The site on this PadR family transcriptional regulator, from a Theionarchaea archaeon, posed a problem of mixed chemistry. Aromatic rings lay among charged side chains, beside a loop with exposed backbone, so a binder had to cover nonpolar surface without stranding polar groups. The effects described here are plausible but untested, since structures and outcomes alike were computed rather than measured.

Target sequence: MTYNIVNPTIPFRAKARNETETGHKNREKTGDDRVEEERTERDPKFEKSLISGIISLVLLSIISTSREPLYGYLIWKKMETRENGNVTLKQGTIYPVLRMLQKEGLLESKIRASDSGPARRYYWITAKGEATLKIWKESWYSARDFVEKILGGETNE

Starting binder, 64 residues: SEAEELLREMQKEYRRLADRANELVEEIESGNGTEEKEEELTAILEAQNFLDYLFYLYDKAQSQ

The two are predicted to dock like this:
Amino acid sequence: MTYNIVNPTIPFRAKARNETETGHKNREKTGDDRVEEERTERDPKFEKSLISGIISLVLLSIISTSREPLYGYLIWKKMETRENGNVTLKQGTIYPVLRMLQKEGLLESKIRASDSGPARRYYWITAKGEATLKIWKESWYSARDFVEKILGGETNE
Amino acid sequence: SEAEELLREMQKEYRRLADRANELVEEIESGNGTEEKEEELTAILEAQNFLDYLFYLYDKAQSQ
Repeated sequence: MTYNIVNPTIPFRAKARNETETGHKNREKTGDDRVEEERTERDPKFEKSLISGIISLVLLSIISTSREPLYGYLIWKKMETRENGNVTLKQGTIYPVLRMLQKEGLLESKIRASDSGPARRYYWITAKGEATLKIWKESWYSARDFVEKILGGETNE
Repeated sequence: SEAEELLREMQKEYRRLADRANELVEEIESGNGTEEKEEELTAILEAQNFLDYLFYLYDKAQSQ
């Protein structure tokens, strides 16, 4: 783990770093959306529902594509990196899912100590996990295509 | 600053937990394990993951 210790400072109730940034209001009434000009409201409950429905697929895929076994924080960090720092789920929400995936035989884990670092619980995908992931990916792509058609994506096919 | 002092305390706690985890692993692997030691180890590993996340948040705040 690395962190910046050179004169670090944390603003505890970090107000918006620029309160005058709210001047974003232009209306273009193309029937589609003026949503972005209004500092688009988020619906965290809905977002969490979406991610919860696919989190097993996401975590299993991250672990499957790693060259090395990963411990929990690194699994979460890889998800955060692939979202360009815009992670919707808090770090602690993945551990019940990892336990369930292991209980179902899709992952294995082991605690490993090293001479130069702390002991960690590392996870890796099993053969059953790889087979299951393949099936889940196909299901996901079908679901994605369906949703895109409904939401006004490509309607011809 | 108080934030820097908090960070130093978190780093100190992280090293303490890491040392304790390594001790527990050695005891368990050498046949001196107990259910209590395994439960303590599990709790420490969870705390380490959470501290990693706190350090991530600290670093992210410094990038703004």

The binder's first helix met the target's loop at P118 and A119. Its second ran from the target's I111 and R120 across Y73 and W76 to E80. Each candidate was built on, and compared with, the best design so far, called the current lead.

## Candidate 1: D19V, Q48P, N49D, D59R

Together, D19V, Q48P, N49D and D59R seemed to diminish predicted affinity sharply. No reliable pose emerged. Binder N49 had rested on the target's G72 and Y95 and bonded to the Y73 backbone, while the other positions contributed little contact. Proline may have disrupted the second helix, though no swap was isolated.

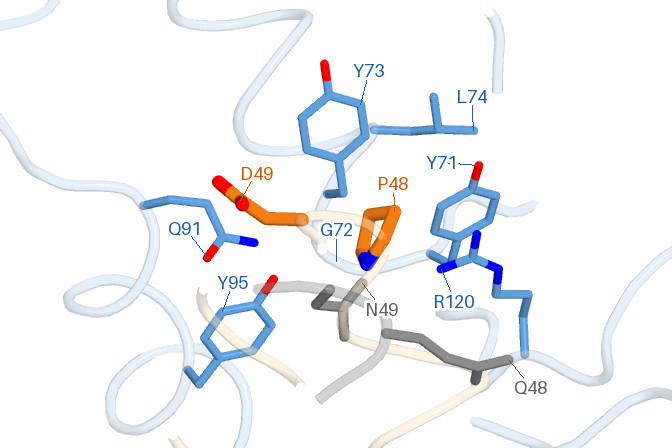
N49D and Q48P near the target's G72, Y73, Y95 and R120, with old side chains gray, new ones orange and target residues blue. These views use one predicted model apiece and draw its polar contacts as dashes; the text counts only contacts that most of the models share.

## Candidate 2: T42E

Owing to T42E, the modelled complex strengthened, and this became the current lead. On the second helix, threonine had only grazed the target's R121, whereas the longer, negative glutamate formed a salt bridge with it. That pairing probably explained the gain, which came although the pose shifted and binder Y14 lost its hydrogen bond to the target's R120.

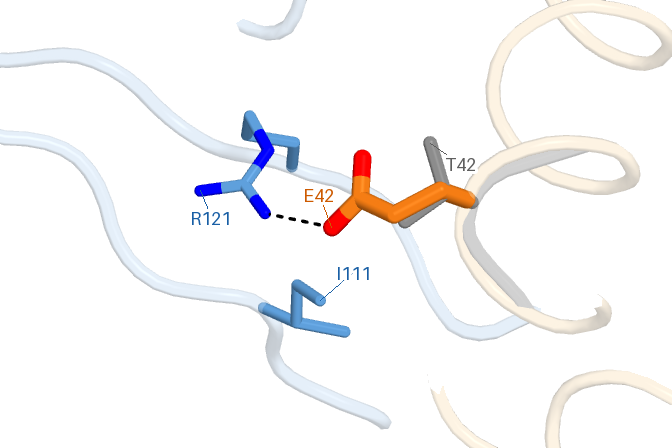
T42E beside the target's I111 and R121.

## Candidate 3: A18K, L41M, D52N, Y53S

With A18K, L41M, D52N and Y53S included, the binder was expected to fall far short of the current lead. It found no dependable pose. All four positions had touched the target: A18 at P118, L41 at I111, D52 at Y73 and R120, and Y53 at W76 and Q91. Neutral asparagine could not preserve the salt bridge to R120, one possible cause among several.

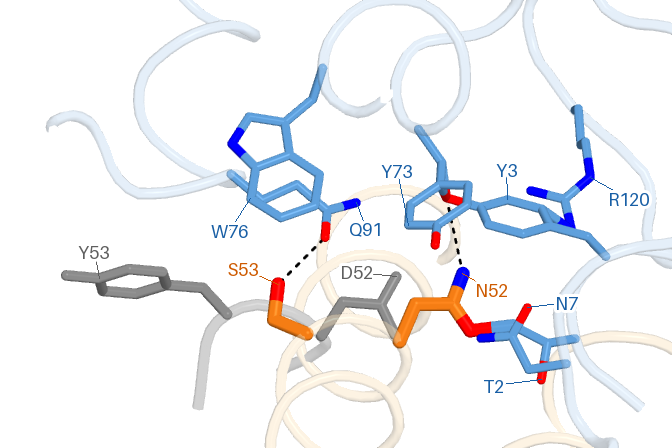
D52N and Y53S near the target's Y73, W76, Q91 and R120.

## Candidate 4: Y14N, D19V, Q48T, D52A

By the model's reckoning, the Y14N, D19V, Q48T, D52A variant was a much weaker binder than the current lead. Binder A52 still touched the target's Y73 but lost the bridge to R120. N14 barely reached the target's P118, where tyrosine had packed, and T48 gave up glutamine's bond to the A119 backbone. Position 19 stayed clear of the target. New salt bridges elsewhere apparently could not compensate.

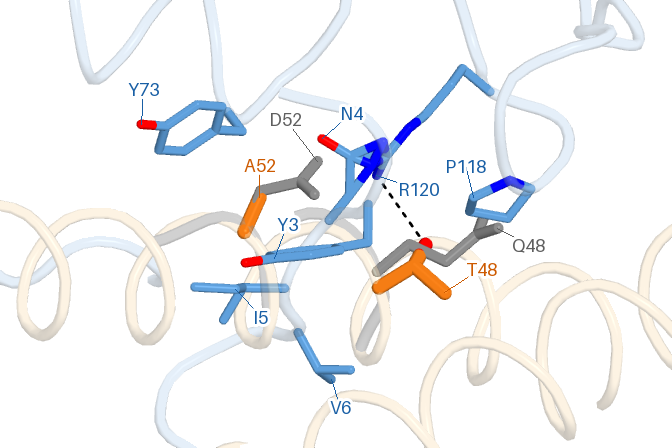
D52A and Q48T near the target's Y73, P118 and R120.

## Candidate 5: R8L, Y14W, Y53W, F55E

Had R8L, Y14W, Y53W and F55E gone ahead, the current lead would have remained much the better predicted binder. Binder W14 kept the target's P118 but lost R13, while W53 added Y73 to its contacts with W76 and Q91. Positions 8 and 55 lost only glancing contacts. The larger rings may have forced the shift in pose, but the contacts did not explain so large a decline.

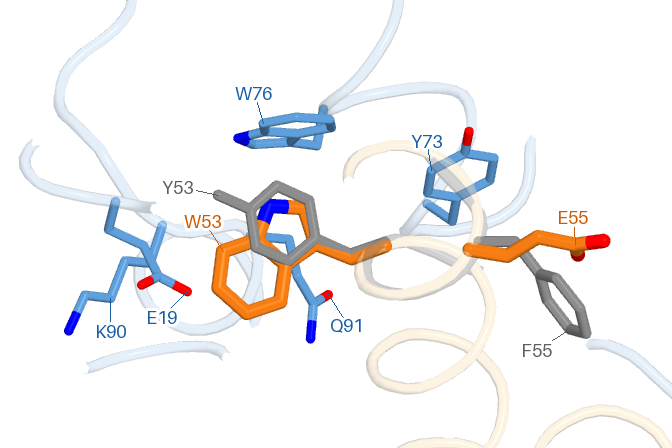
Y53W and F55E near the target's Y73, W76 and Q91.

## Candidate 6: Q48T

Q48T alone seemed to diminish predicted affinity. Glutamine had reached from the second helix to bond with the target's A119 backbone and lie against R120. Threonine merely packed on P118. Short and branched, it probably lacked the reach and suited the helix less well. New hydrogen bonds from binder Y14 and N22 did not restore the balance.

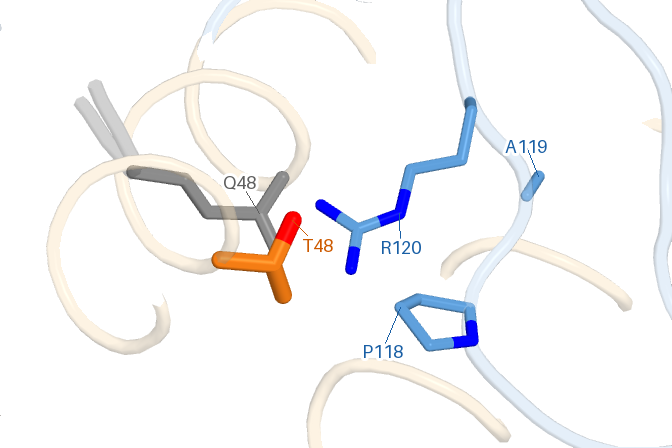
Q48T beside the target's P118, A119 and R120.

## Candidate 7: V25Y, D52E

Owing to V25Y and D52E, the modelled complex weakened. Binder Y25 spread over the target's I111, R112, A113 and A119, where valine had made only faint contact. E52 kept the bridge to R120 and added the target's I5 and Y71. The pose moved and binder Y14 left P118, suggesting that the extra bulk displaced existing packing.

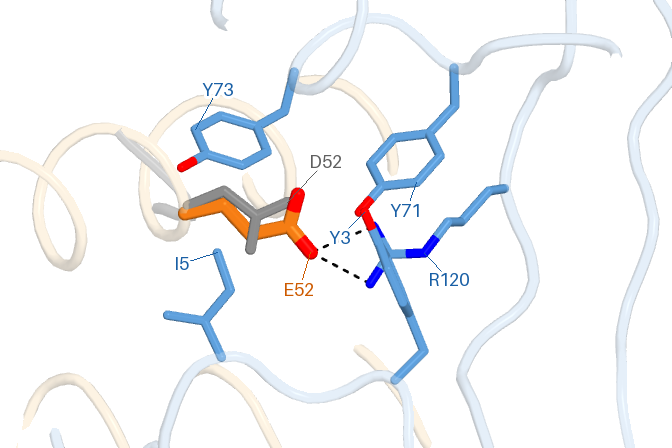
D52E among the target's I5, Y71, Y73 and R120.

## Candidate 8: N22H, Q48T

As long as N22H and Q48T were included, the binder was expected to underperform the current lead. On the first helix, histidine traded asparagine's bond to the target's A119 backbone for one to G117, while threonine again lost its own bond to A119. Q48T had been unfavorable alone, so histidine offered no rescue and its own effect remained unclear.

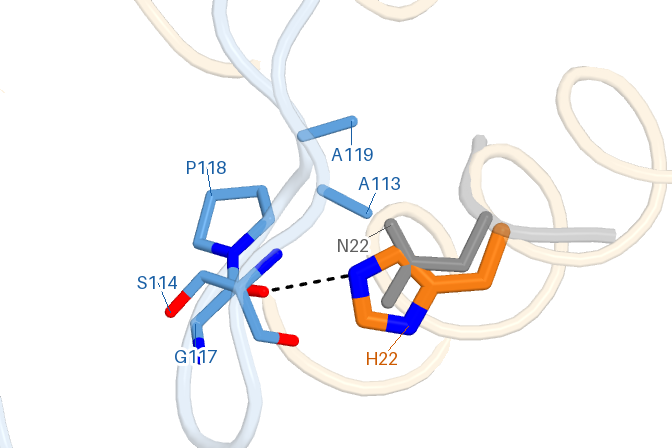
N22H beside the target's G117, P118 and A119.

## Candidate 9: E13A, R16E, N49D, F50E

By the model's reckoning, the E13A, R16E, N49D, F50E variant was a stronger binder, and it became the current lead. Binder D49 formed a salt bridge with the target's R120 and hydrogen bonds to Y95 and the G72 backbone. E50 brushed Q91 and G92, while positions 13 and 16 made no lasting contact. In the shifted pose, binder E46 paired with the target's R99.

An acid suited this basic neighborhood, making N49D the likeliest contributor, although it was not isolated. Its presence in candidate 1 showed how companion swaps could mask a workable residue.

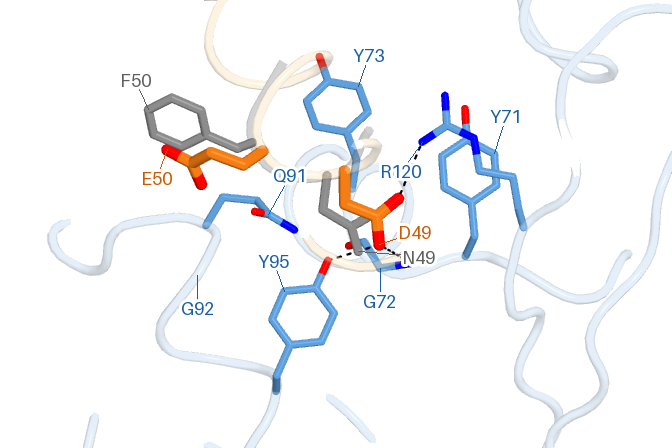
N49D and F50E near the target's G72, Q91, Y95 and R120.

## Candidate 10: F55W, Y56L

Had F55W and Y56L gone ahead, predicted binding would have fallen far below that of the current lead. Binder Y56 had covered the target's Y73, W76, K77 and E80, and hydrogen bonded to E80. Leucine retained only W76 and K77. Since position 55 made no stable contact either way, the missing ring and hydroxyl were the likelier cause.

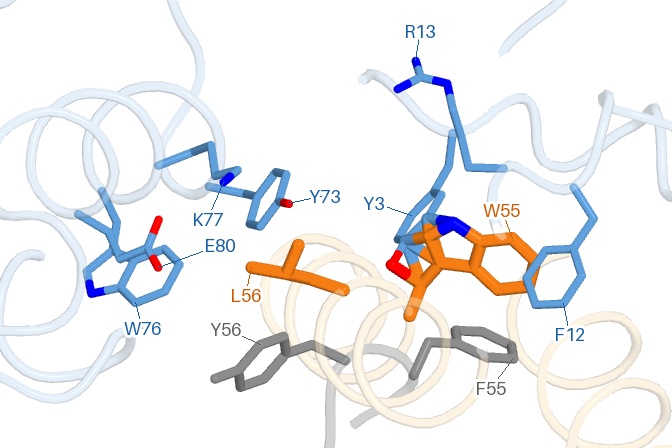
Y56L and F55W near the target's Y73, W76, K77 and E80.

## Candidate 11: L45Y, D52Y, F55E, Y56W

L45Y, D52Y, F55E and Y56W seemed to diminish predicted affinity greatly, leaving no credible pose. Larger rings replaced binder L45, which had packed against the target's I111 and R120, along with the bridging D52 and the broadly contacting Y56. F55 had lain off the interface. Crowding and the lost charge pair were both plausible causes.

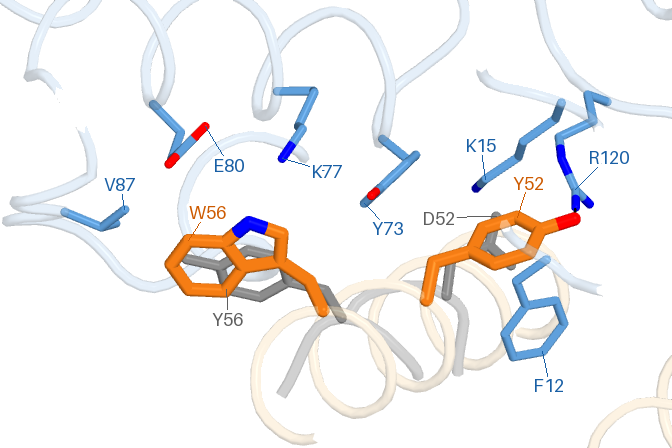
Y56W and D52Y near the target's Y73, K77, E80 and R120.

## Candidate 12: Q48T

Owing to Q48T, now tried on the newer lead, the modelled complex weakened. Threonine kept contact with the target's P118 but lost the bond to the A119 backbone and the binder's main-chain bond to R120. The repeated result strengthened the case for a longer polar side chain.

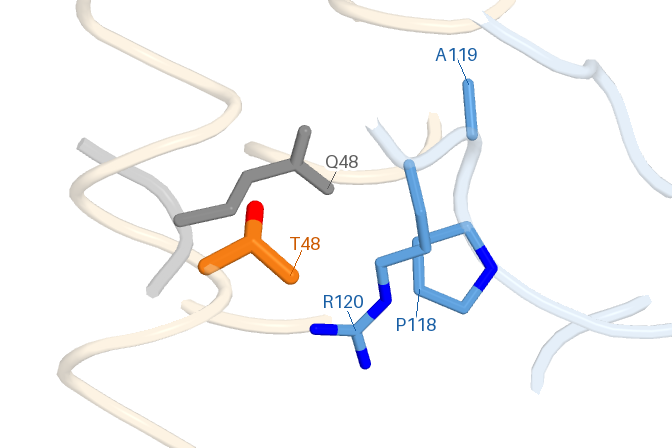
Q48T against the target's P118, A119 and R120.

## Candidate 13: Y14V, Q48D, E50K, F55L

With Y14V, Q48D, E50K and F55L included, the binder was expected to trail the current lead badly. No pose could be trusted. Binder Y14 had touched the target's I5, V6 and P118, and Q48 had held the loop; both were shortened. E50K also reversed a peripheral charge near a basic surface, while F55 had made no regular contact. The causes could not be separated.

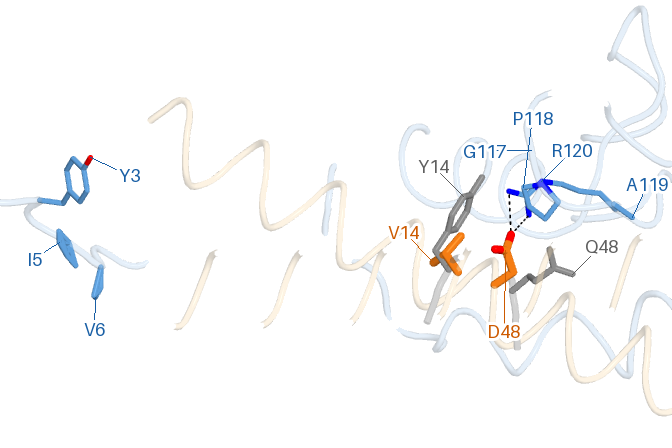
Y14V and Q48D near the target's I5, V6, P118, A119 and R120.

## Candidate 14: Q48E

By the model's reckoning, the Q48E variant was about as good a binder as the current lead, which was retained. Glutamate kept glutamine's length and its packing on the target's P118, and gained a salt bridge to R120. Both it and binder N22 lost their bonds to the A119 backbone, so gains and losses apparently cancelled.

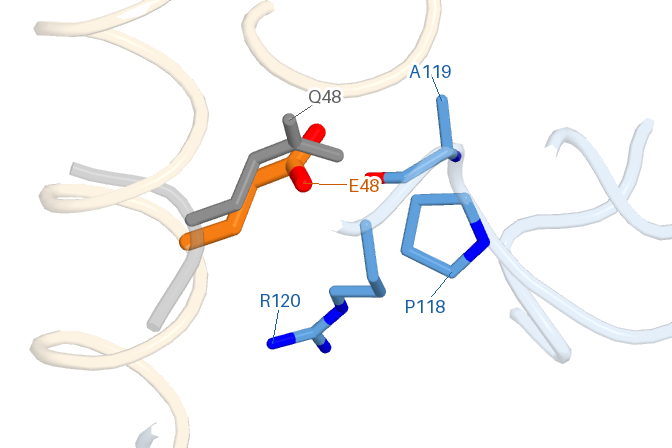
Q48E beside the target's P118, A119 and R120.

## Candidate 15: D52E

Had D52E gone ahead alone, the current lead would have remained the better predicted binder. Glutamate preserved the contacts with the target's Y73 and R120 and added F12 and Y71. However, the pose shifted, and binder Q48 lost its hold on P118 and R120. One extra methylene probably upset the spacing, despite the unchanged charge.

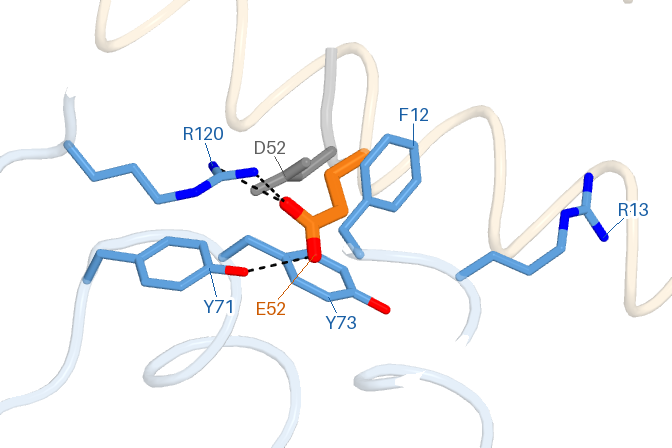
D52E among the target's F12, Y71, Y73 and R120.

## Candidate 16: Y14F, Y53S

Y14F and Y53S seemed to enhance predicted affinity, and both entered the current lead. Binder F14 packed against the target's P118 and R120, giving up tyrosine's contacts with I5 and V6. S53 kept Y73 and W76 but released Q91, which binder D49 and E50 now packed against. The smaller residue may have let the helix settle closer, though neither swap was tested alone. Y53S had therefore probably not caused candidate 3's decline by itself.

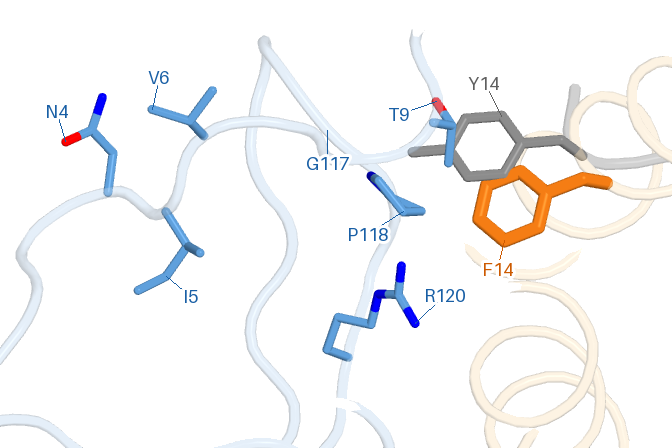
Y14F near the target's I5, V6, P118 and R120.

## Candidate 17: E4F

Owing to E4F, the modelled complex changed little in strength, and the swap was not kept. Near the start of the first helix, neither glutamate nor phenylalanine made lasting contact with the target, so the ring apparently had nothing to cover.

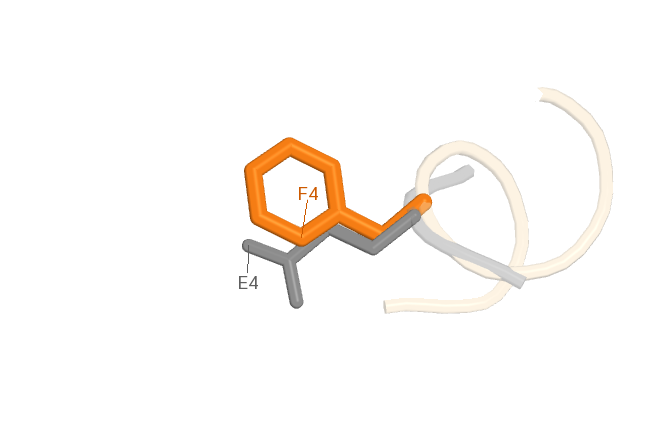
E4F, with no target residue close enough to be drawn.

## Candidate 18: R8K, F14L, L57F, K60S

As long as R8K, F14L, L57F and K60S were included, the binder was expected to underperform the current lead. Binder L14 lost the ring's packing on the target's P118 and R120, and S60 lost lysine's salt bridge to E80. Either could have mattered. Position 57 still touched the target's W76, and position 8 remained out of contact.

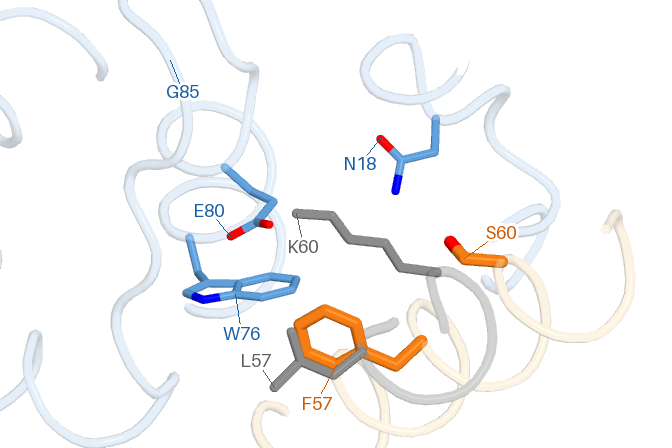
L57F and K60S near the target's W76 and E80.

## Candidate 19: L45Q, Y58V

By the model's reckoning, the L45Q, Y58V variant was a far weaker binder than the current lead. It had no convincing pose. Binder L45 had nestled among the target's I111, A119 and R120, largely carbon surfaces where a polar amide would probably fit poorly. Y58 had made no sustained contact, although an effect on the binder's fold remained possible.

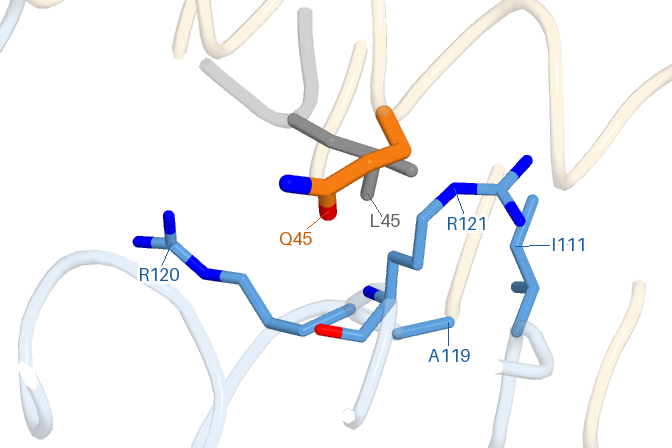
L45Q among the target's I111, A119, R120 and R121.

## The resulting design

Candidate 16 was the best overall, with a confidently modelled interface and far better predicted binding than the start. It carried E13A, Y14F, R16E, T42E, N49D, F50E and Y53S.

Final binder: SEAEELLREMQKAFRELADRANELVEEIESGNGTEEKEEELEAILEAQDELDSLFYLYDKAQSQ

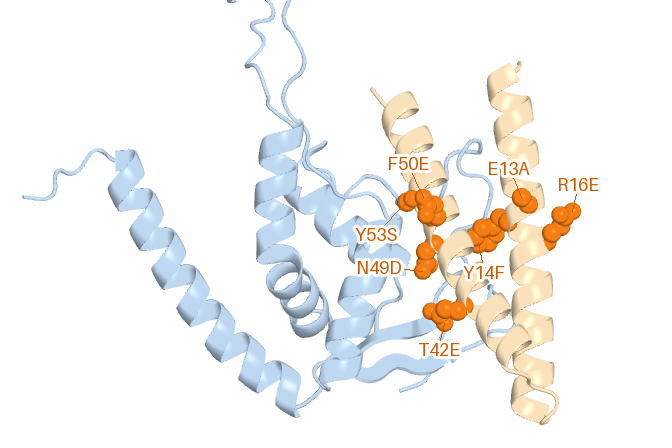
The final complex, with the target pale blue, the binder pale orange and side chains that differ from the start as orange spheres.

## What the target wanted

The predictions favored acids along the binder's second helix: E42 for the target's R121, E46 for R99, and the short D49 and D52 for R120. Binder K60 supplied the opposite charge for the target's E80, though that bridge also appeared in weaker candidates.

Nonpolar contact came from binder L41 and L45 at the target's I111, F14 and A18 at P118, and Y56, L57 and the small S53 around W76. Binder N22 and Q48 offered amides to the target's A119 backbone, and glutamate was tolerated at 48.

Single swaps argued against threonine at binder position 48 and glutamate at 52. Combined swaps argued, less firmly, against proline at 48, loss of the acid at 52, loss of the ring at 14, and replacement of L45 or Y56. Throughout, the predictions favored matched charge and side-chain length over added bulk.